# Mutating a minibinder against a stress-response A/B barrel protein

The target was the stress-response A/B barrel domain-containing protein from Lasiosphaeriaceae.

Target sequence: MRKIQQRAAKRAAASVATGVMFYLMISNPRSLRTLPVTHAVMIQFNENATAWAIEDACNWMFSLQDSCRHPYSGRPYVSSIACGKDSSPERPEDGPTYVVVAEFETDGEKDYFIHKDPAHLEALREIEPLIEKATVLDYSSGLI

Starting binder: MARVTASQIIRLLKRLSRLMKNGASLSAIASAARRVNRAARIWRRNQRRRRRRNGRGRRRRRR

Structure prediction before any mutation:
Amino acid sequence: MRKIQQRAAKRAAASVATGVMFYLMISNPRSLRTLPVTHAVMIQFNENATAWAIEDACNWMFSLQDSCRHPYSGRPYVSSIACGKDSSPERPEDGPTYVVVAEFETDGEKDYFIHKDPAHLEALREIEPLIEKATVLDYSSGLI
Amino acid sequence: MARVTASQIIRLLKRLSRLMKNGASLSAIASAARRVNRAARIWRRNQRRRRRRNGRGRRRRRR
């Protein structure tokens, strides 16, 4: 299970050679202000992940809205987060598939979430052994 | 009004990913991204309503 040894940040960059962030950078100087971003992850769990473990992982993701805090202000910074299971997978051989969508007011908050936030990193460490494949999309939700 | 499911969010995200990978126009990518965000907002609202209705008991029953 080496595909997870790559940090989420690396996978995010691969998925999000993203027209949205590139688009904002070339538009005009006004777009240099921080903009809301969406961090979306599609997760295919491996065959050993039980339905209970997957449900628990999703509940843990929901808890991050309360647990993830700005290092200085201590205020929650995850604007929204949702998680759910595809109950009718189109391709049963891929196993159960989940999706997490998190929103942030700034790219800096998303970066902190992915790379530094101890609550998120703890949750990720617990969930990683269950993941067969993860696809990450990062894009701006504010201007588009 | 319309119910949004995880299956629909996944389908919209896969379409967005394909547009990015295939070098679609920025306009097409932005439109697809807006569709994901719109659907995700509805989906999150449905989840908050479910959690509020089940809030006192459900988070503990899987011990």

All structures and outcomes here were predicted by computation, and none was tested experimentally.

## 1. Leu16Ser

Where Leu16Ser was made, the binder's predicted affinity dropped steeply. Leu16, in the binder's first helix, had rested against the target's Leu137 and Tyr139, and the mutant could not be placed reliably on the target. A small, polar serine probably left those two hydrophobic strand residues uncovered.

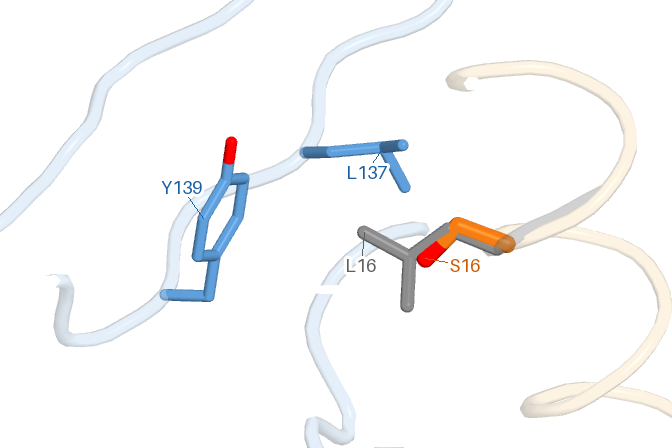
Leu16Ser overlaid on the earlier pose, with the old side chain gray, the new one orange, and the target's Leu137 and Tyr139 blue. Throughout, dashed lines are the polar contacts of just the one model drawn; only those that persist from model to model count as bonds in the text.

## 2. Arg44Gln

When the binder carried Arg44Gln, its predicted affinity fell. Arg44, in the second helix, had lain against the target's Ser80 and Ala82. In a shifted pose, glutamine kept both, reached Ile81 and hydrogen-bonded to Gln65. These added contacts did not explain the decline, and the starting binder remained the best design so far.

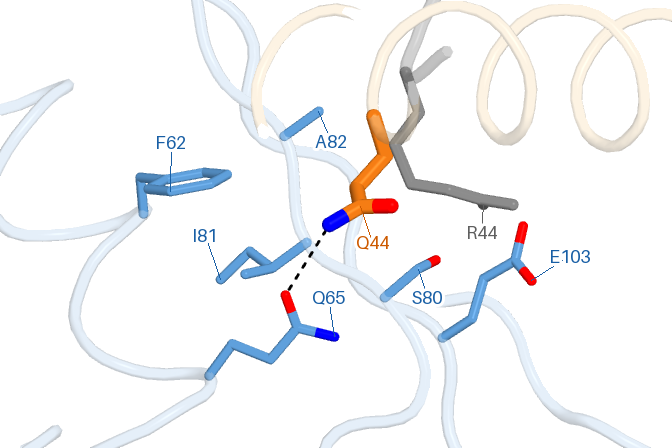
Arg44Gln near the target's Gln65, Ser80, Ile81 and Ala82.

## 3. Ser17Leu

Checked in silico, Ser17Leu looked like a wash. Ser17, in the first helix, had touched the target's Leu137, whereas leucine only grazed Leu137 and Thr135. The pose moved, and the binder's Leu13 lost its own contact with Leu137. The extra hydrophobic bulk apparently found nowhere to settle, and the mutation was not kept.

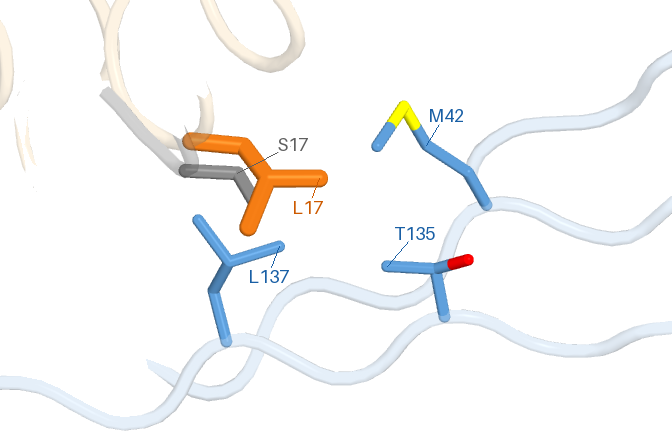
Ser17Leu beside the target's Thr135 and Leu137.

## 4. Ala33Tyr

With Ala33Tyr in place, modelled affinity plunged. Ala33, in the second helix, had sat against the target's Tyr139, and the mutant had no dependable binding pose. Where alanine's single methyl group already reaches the target, there is often little spare room, so the tyrosine ring probably did not fit.

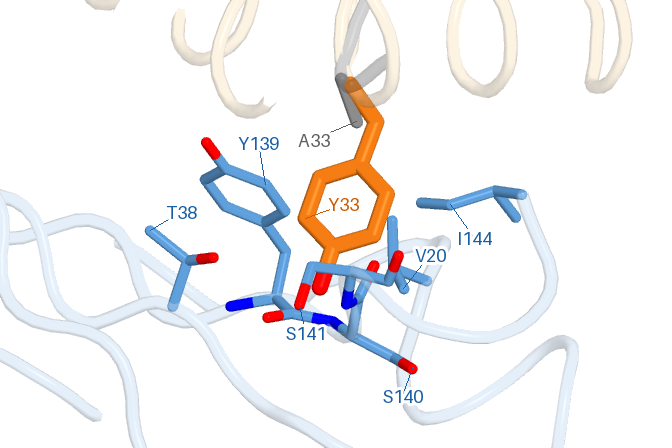
Ala33Tyr overlaid on the earlier pose, near the target's Tyr139, Ser141 and Ile144.

## 5. Leu13Met, Arg34Phe and Arg62Phe

Once the binder carried Leu13Met, Arg34Phe and Arg62Phe, its expected affinity went down. Met13 kept leucine's contacts with the target's Ala40, Met42 and Leu137, adding Val41 and Val99. Phe34, like the arginine before it, lay against the target's Ile144. In the binder's tail, Phe62 traded the target's Trp52 for Asp56 and Trp60. The pose also shifted, and no single mutation could be blamed. All three were dropped.

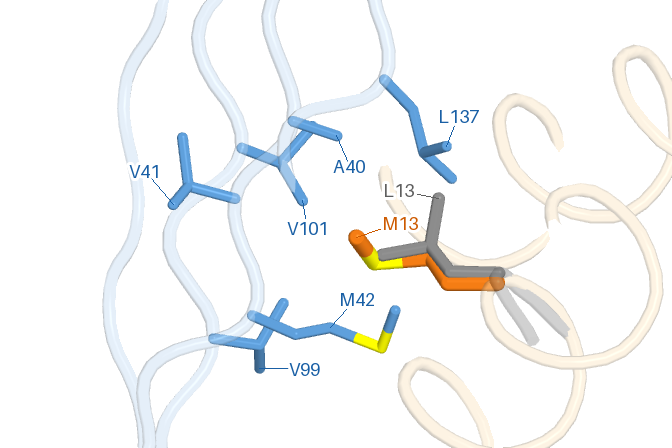
Leu13Met among the target's Ala40, Val41, Met42, Val99 and Leu137.

## 6. Lys14Leu, Met20Val and Leu26Phe

Modelled together, Lys14Leu, Met20Val and Leu26Phe seemed to make little difference. Leu14 met the target's Met42, as lysine had. The binder's Met20 had brushed the target's Leu137, while its replacement touched the target's Val20. Phe26 exchanged the target's Gly19 for Leu24, stayed against Tyr23 and hydrogen-bonded to it through the backbone.

The pose shifted, and the binder's Gln47 lost the target's Phe62. Gains and losses may have cancelled, and the set was not kept.

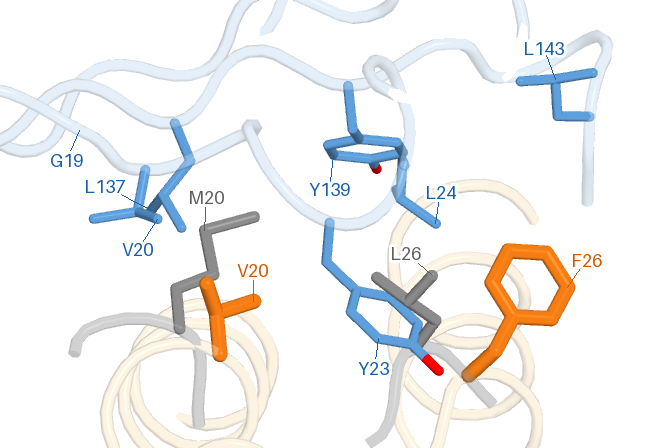
Leu26Phe and Met20Val with the target's Val20, Tyr23, Leu24 and Leu137.

## 7. Asn37Met

Where Asn37Met was introduced, predicted affinity collapsed, and no trustworthy pose emerged. Asn37, in the second helix, had hydrogen-bonded to the target's Thr38 and Tyr139 while nestling against Tyr139 and Ser141. An amide can both donate and accept hydrogen bonds. The longer, nonpolar methionine could not reproduce that pattern, which probably helped hold the helix in position.

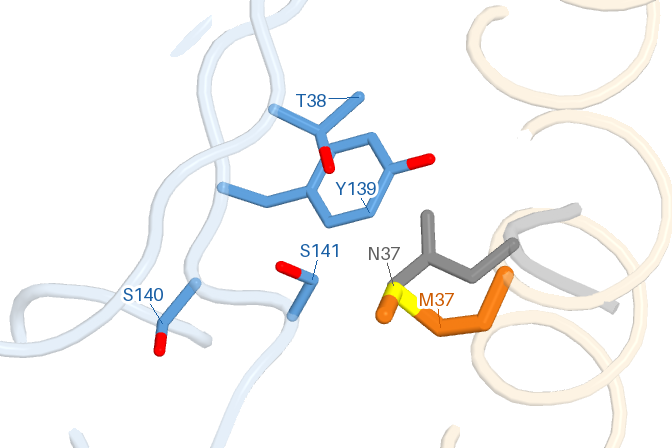
Asn37Met overlaid on the earlier pose, beside the target's Thr38, Tyr139 and Ser141.

## 8. Leu13Ile, Arg34Tyr and Arg62His

When the binder bore Leu13Ile, Arg34Tyr and Arg62His, its computed affinity fell sharply. Leu13 had contacted the target's Ala40, Met42 and Leu137, while Arg34 had met Ile144 and Arg62 had met Trp52. The mutant's placement was too uncertain to show what became of these contacts. Reshaping Leu13, with its several hydrophobic partners, was a plausible cause, but this mutant could not separate the three mutations.

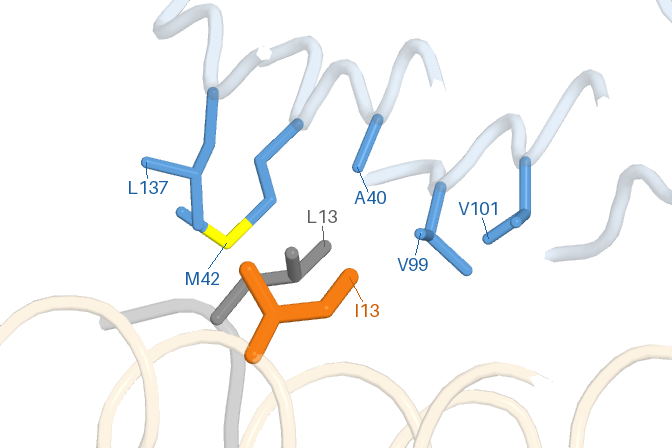
Leu13Ile near the target's Ala40, Met42 and Leu137.

## 9. Arg48Met

Tried in silico, Arg48Met came out about even. Arg48, in the second helix, had no persistent partner, whereas methionine leaned on the target's Phe62. The pose shifted, and the binder's Arg41 gained a salt bridge to the target's Glu103. Although methionine suits an aromatic neighbour, the new contacts brought no clear predicted benefit, and the starting binder stayed the best design so far.

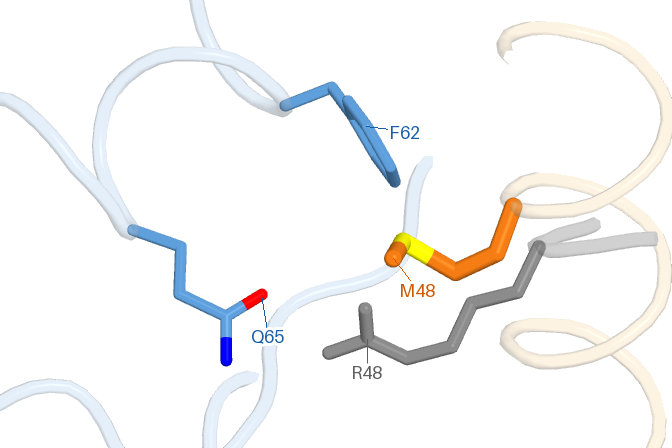
Arg48Met beside the target's Phe62 and Gln65.

## 10. Ile10Met, Ala40Ile and Arg49Glu

With Ile10Met, Ala40Ile and Arg49Glu made together, predicted affinity climbed. Met10 kept isoleucine's contacts with the target's Met42 and Val99 but let go of Asp86 and Thr97. Ile40 offered the target's Val101 a larger hydrophobic partner than alanine had. Position 49 had no lasting target contact before or after.

As the pose shifted, the binder's Ser7 gained a hydrogen bond to the backbone of the target's Ser87, and the binder's Met20 settled onto Leu137. The binder's Leu13 moved from Leu137 to Tyr139, and its Arg44 lost Ala82. Better seating on the strands may have explained the gain, though no mutation could be credited alone. All three were carried forward.

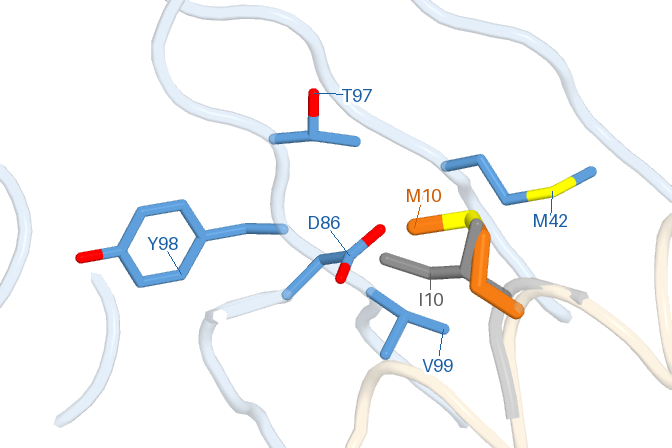
Ile10Met with the target's Met42, Asp86, Thr97 and Val99.

## 11. Ala30Glu

When the binder carried Ala30Glu, its expected affinity held steady. In the best design so far, Ala30 of the second helix had no consistent target contact, and glutamate only skimmed the target's Asn28. The binder's Arg44 regained the target's Ala82. The new charge probably stayed mostly in solvent, and the mutation was left behind.

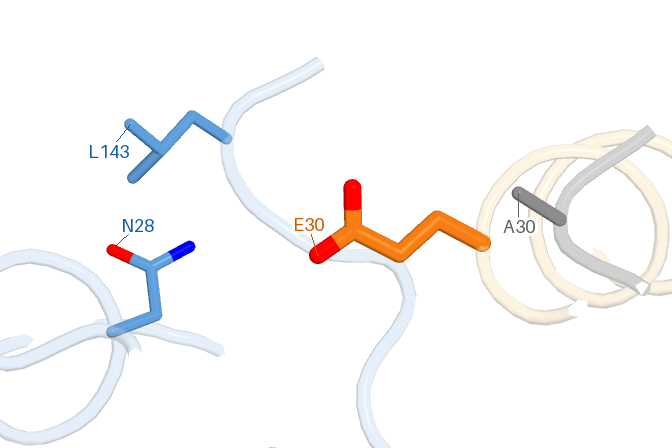
Ala30Glu near the target's Asn28 and Leu143.

## 12. Leu13Ile

Checked alone in silico, Leu13Ile looked like a severe downgrade. Leu13 had been lying against the target's Ala40, Met42 and Tyr139, and the mutant yielded no reliable pose. Isoleucine is as large as leucine but branches closer to the backbone, so shape probably mattered here as well as hydrophobicity. This also suggested that Leu13Ile contributed to the decline of mutant 8.

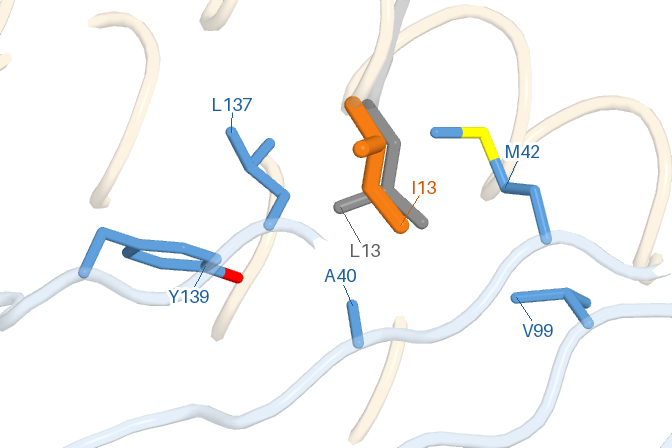
Leu13Ile overlaid on the earlier pose, among the target's Ala40, Met42 and Tyr139.

## 13. Ser7Val, Lys14Glu and Arg44Ser

Where Ser7Val, Lys14Glu and Arg44Ser were combined, modelled affinity dropped heavily, leaving no credible pose. Ser7 had hydrogen-bonded to the target's Asp86 and the backbone of Ser87 and Ser88, which valine's side chain cannot do. Lys14 had lain on the target's Met42, and glutamate reversed its charge. Arg44 had formed a hydrogen bond with the target's Ser80 and a salt bridge with Glu103, and serine is much shorter and uncharged. Any of these changes could have contributed.

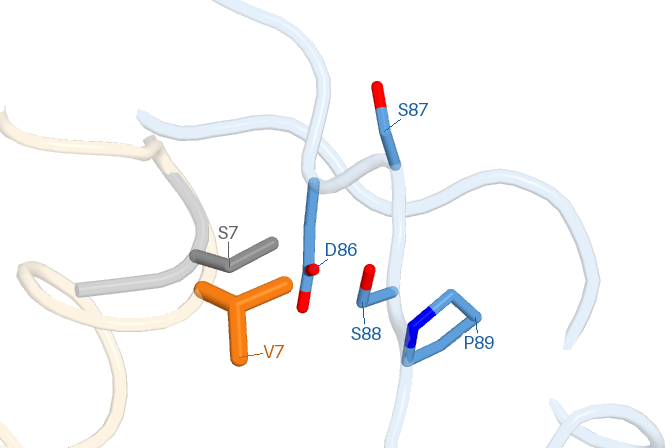
Ser7Val overlaid on the earlier pose, beside the target's Asp86, Ser87 and Ser88.

## 14. Val36Thr

Once the binder carried Val36Thr, its predicted affinity rose. Val36, in the second helix, had rested on the target's Tyr139, while threonine made only glancing contact. Threonine keeps valine's shape but swaps a methyl group for a hydroxyl. The contacts did not account for the gain, but this mutant became the best design so far.

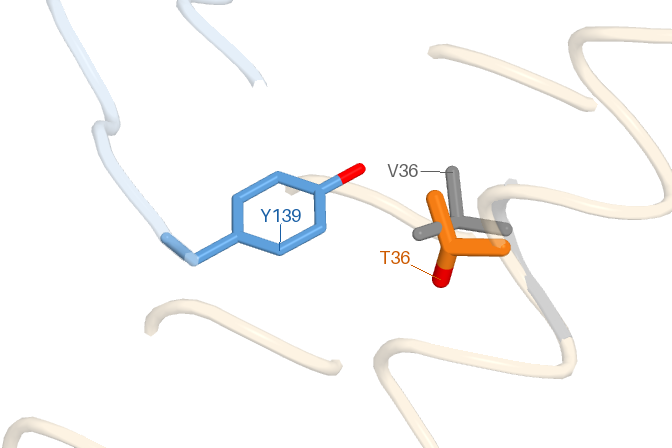
Val36Thr next to the target's Tyr139.

## 15. Arg56Lys

In the model, Arg56Lys looked like a neutral swap. Arg56, in the binder's tail, had formed a salt bridge with the target's Glu55, while lysine kept the charge but found no stable partner. That bridge probably contributed little, as is common for exposed pairs on flexible segments. Arginine was retained.

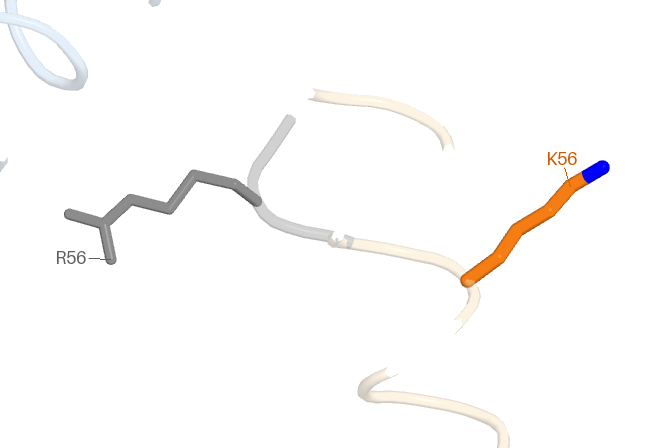
Arg56Lys with the old binder overlaid on the new pose, and no target residue near enough to draw.

## 16. Arg44Phe

Where Arg44Phe was made, the binder's predicted affinity increased. In the best design so far, Arg44 had only rested against the target's Ser80. Phenylalanine spread across Ser80, Ile81, Ala82, Val101 and Glu103. Elsewhere, the binder's Met10 gained the target's Tyr98, and its Trp43 lost Gly84. A broad, rigid ring probably covered this partly hydrophobic strand surface better than flexible arginine or glutamine had. The mutation was kept.

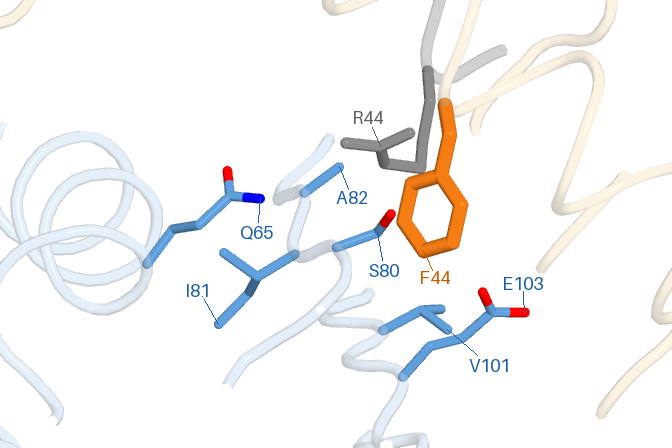
Arg44Phe against the target's Ser80, Ile81, Ala82, Val101 and Glu103.

## The best design overall

Mutant 16 carried Ile10Met, Val36Thr, Ala40Ile, Arg44Phe and Arg49Glu. It was predicted to bind far better than the starting binder, with a confidently modelled interface.

Final binder: MARVTASQIMRLLKRLSRLMKNGASLSAIASAARRTNRAIRIWFRNQRERRRRNGRGRRRRRR

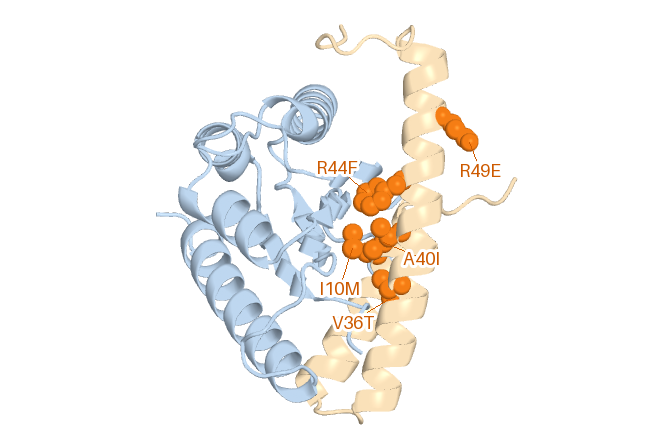
The whole final complex, with the target pale blue, the binder pale orange and the mutated side chains as orange spheres.

## What this target wants from a binder

The predictions favored hydrophobic cover over the target's strands. From the binder's first helix, Met10, Leu13 and Leu16 covered the target's Met42, Val99, Leu137 and Tyr139. From the second, Ile40, Trp43 and Phe44 covered the target's Ala82, Val101 and nearby residues. Single mutations supported leucine at binder positions 13 and 16, an aromatic ring at 44, a small residue at 33 and threonine at 36. Met10 and Ile40 were supported only as part of a group.

The favored designs also kept polar anchors. The binder's Asn37 hydrogen-bonded to the target's Thr38, Tyr139 and Ser141, and its Ser7 to the loop from Asp86 to Ser88, though Ser7 was never changed alone.

The predictions argued against isoleucine at binder position 13, serine at 16, tyrosine at 33, methionine at 37 and glutamine at 44. The substitutions tried at 17, 30, 48 and 56 offered no clear advantage, and extra contacts alone did not ensure stronger predicted binding.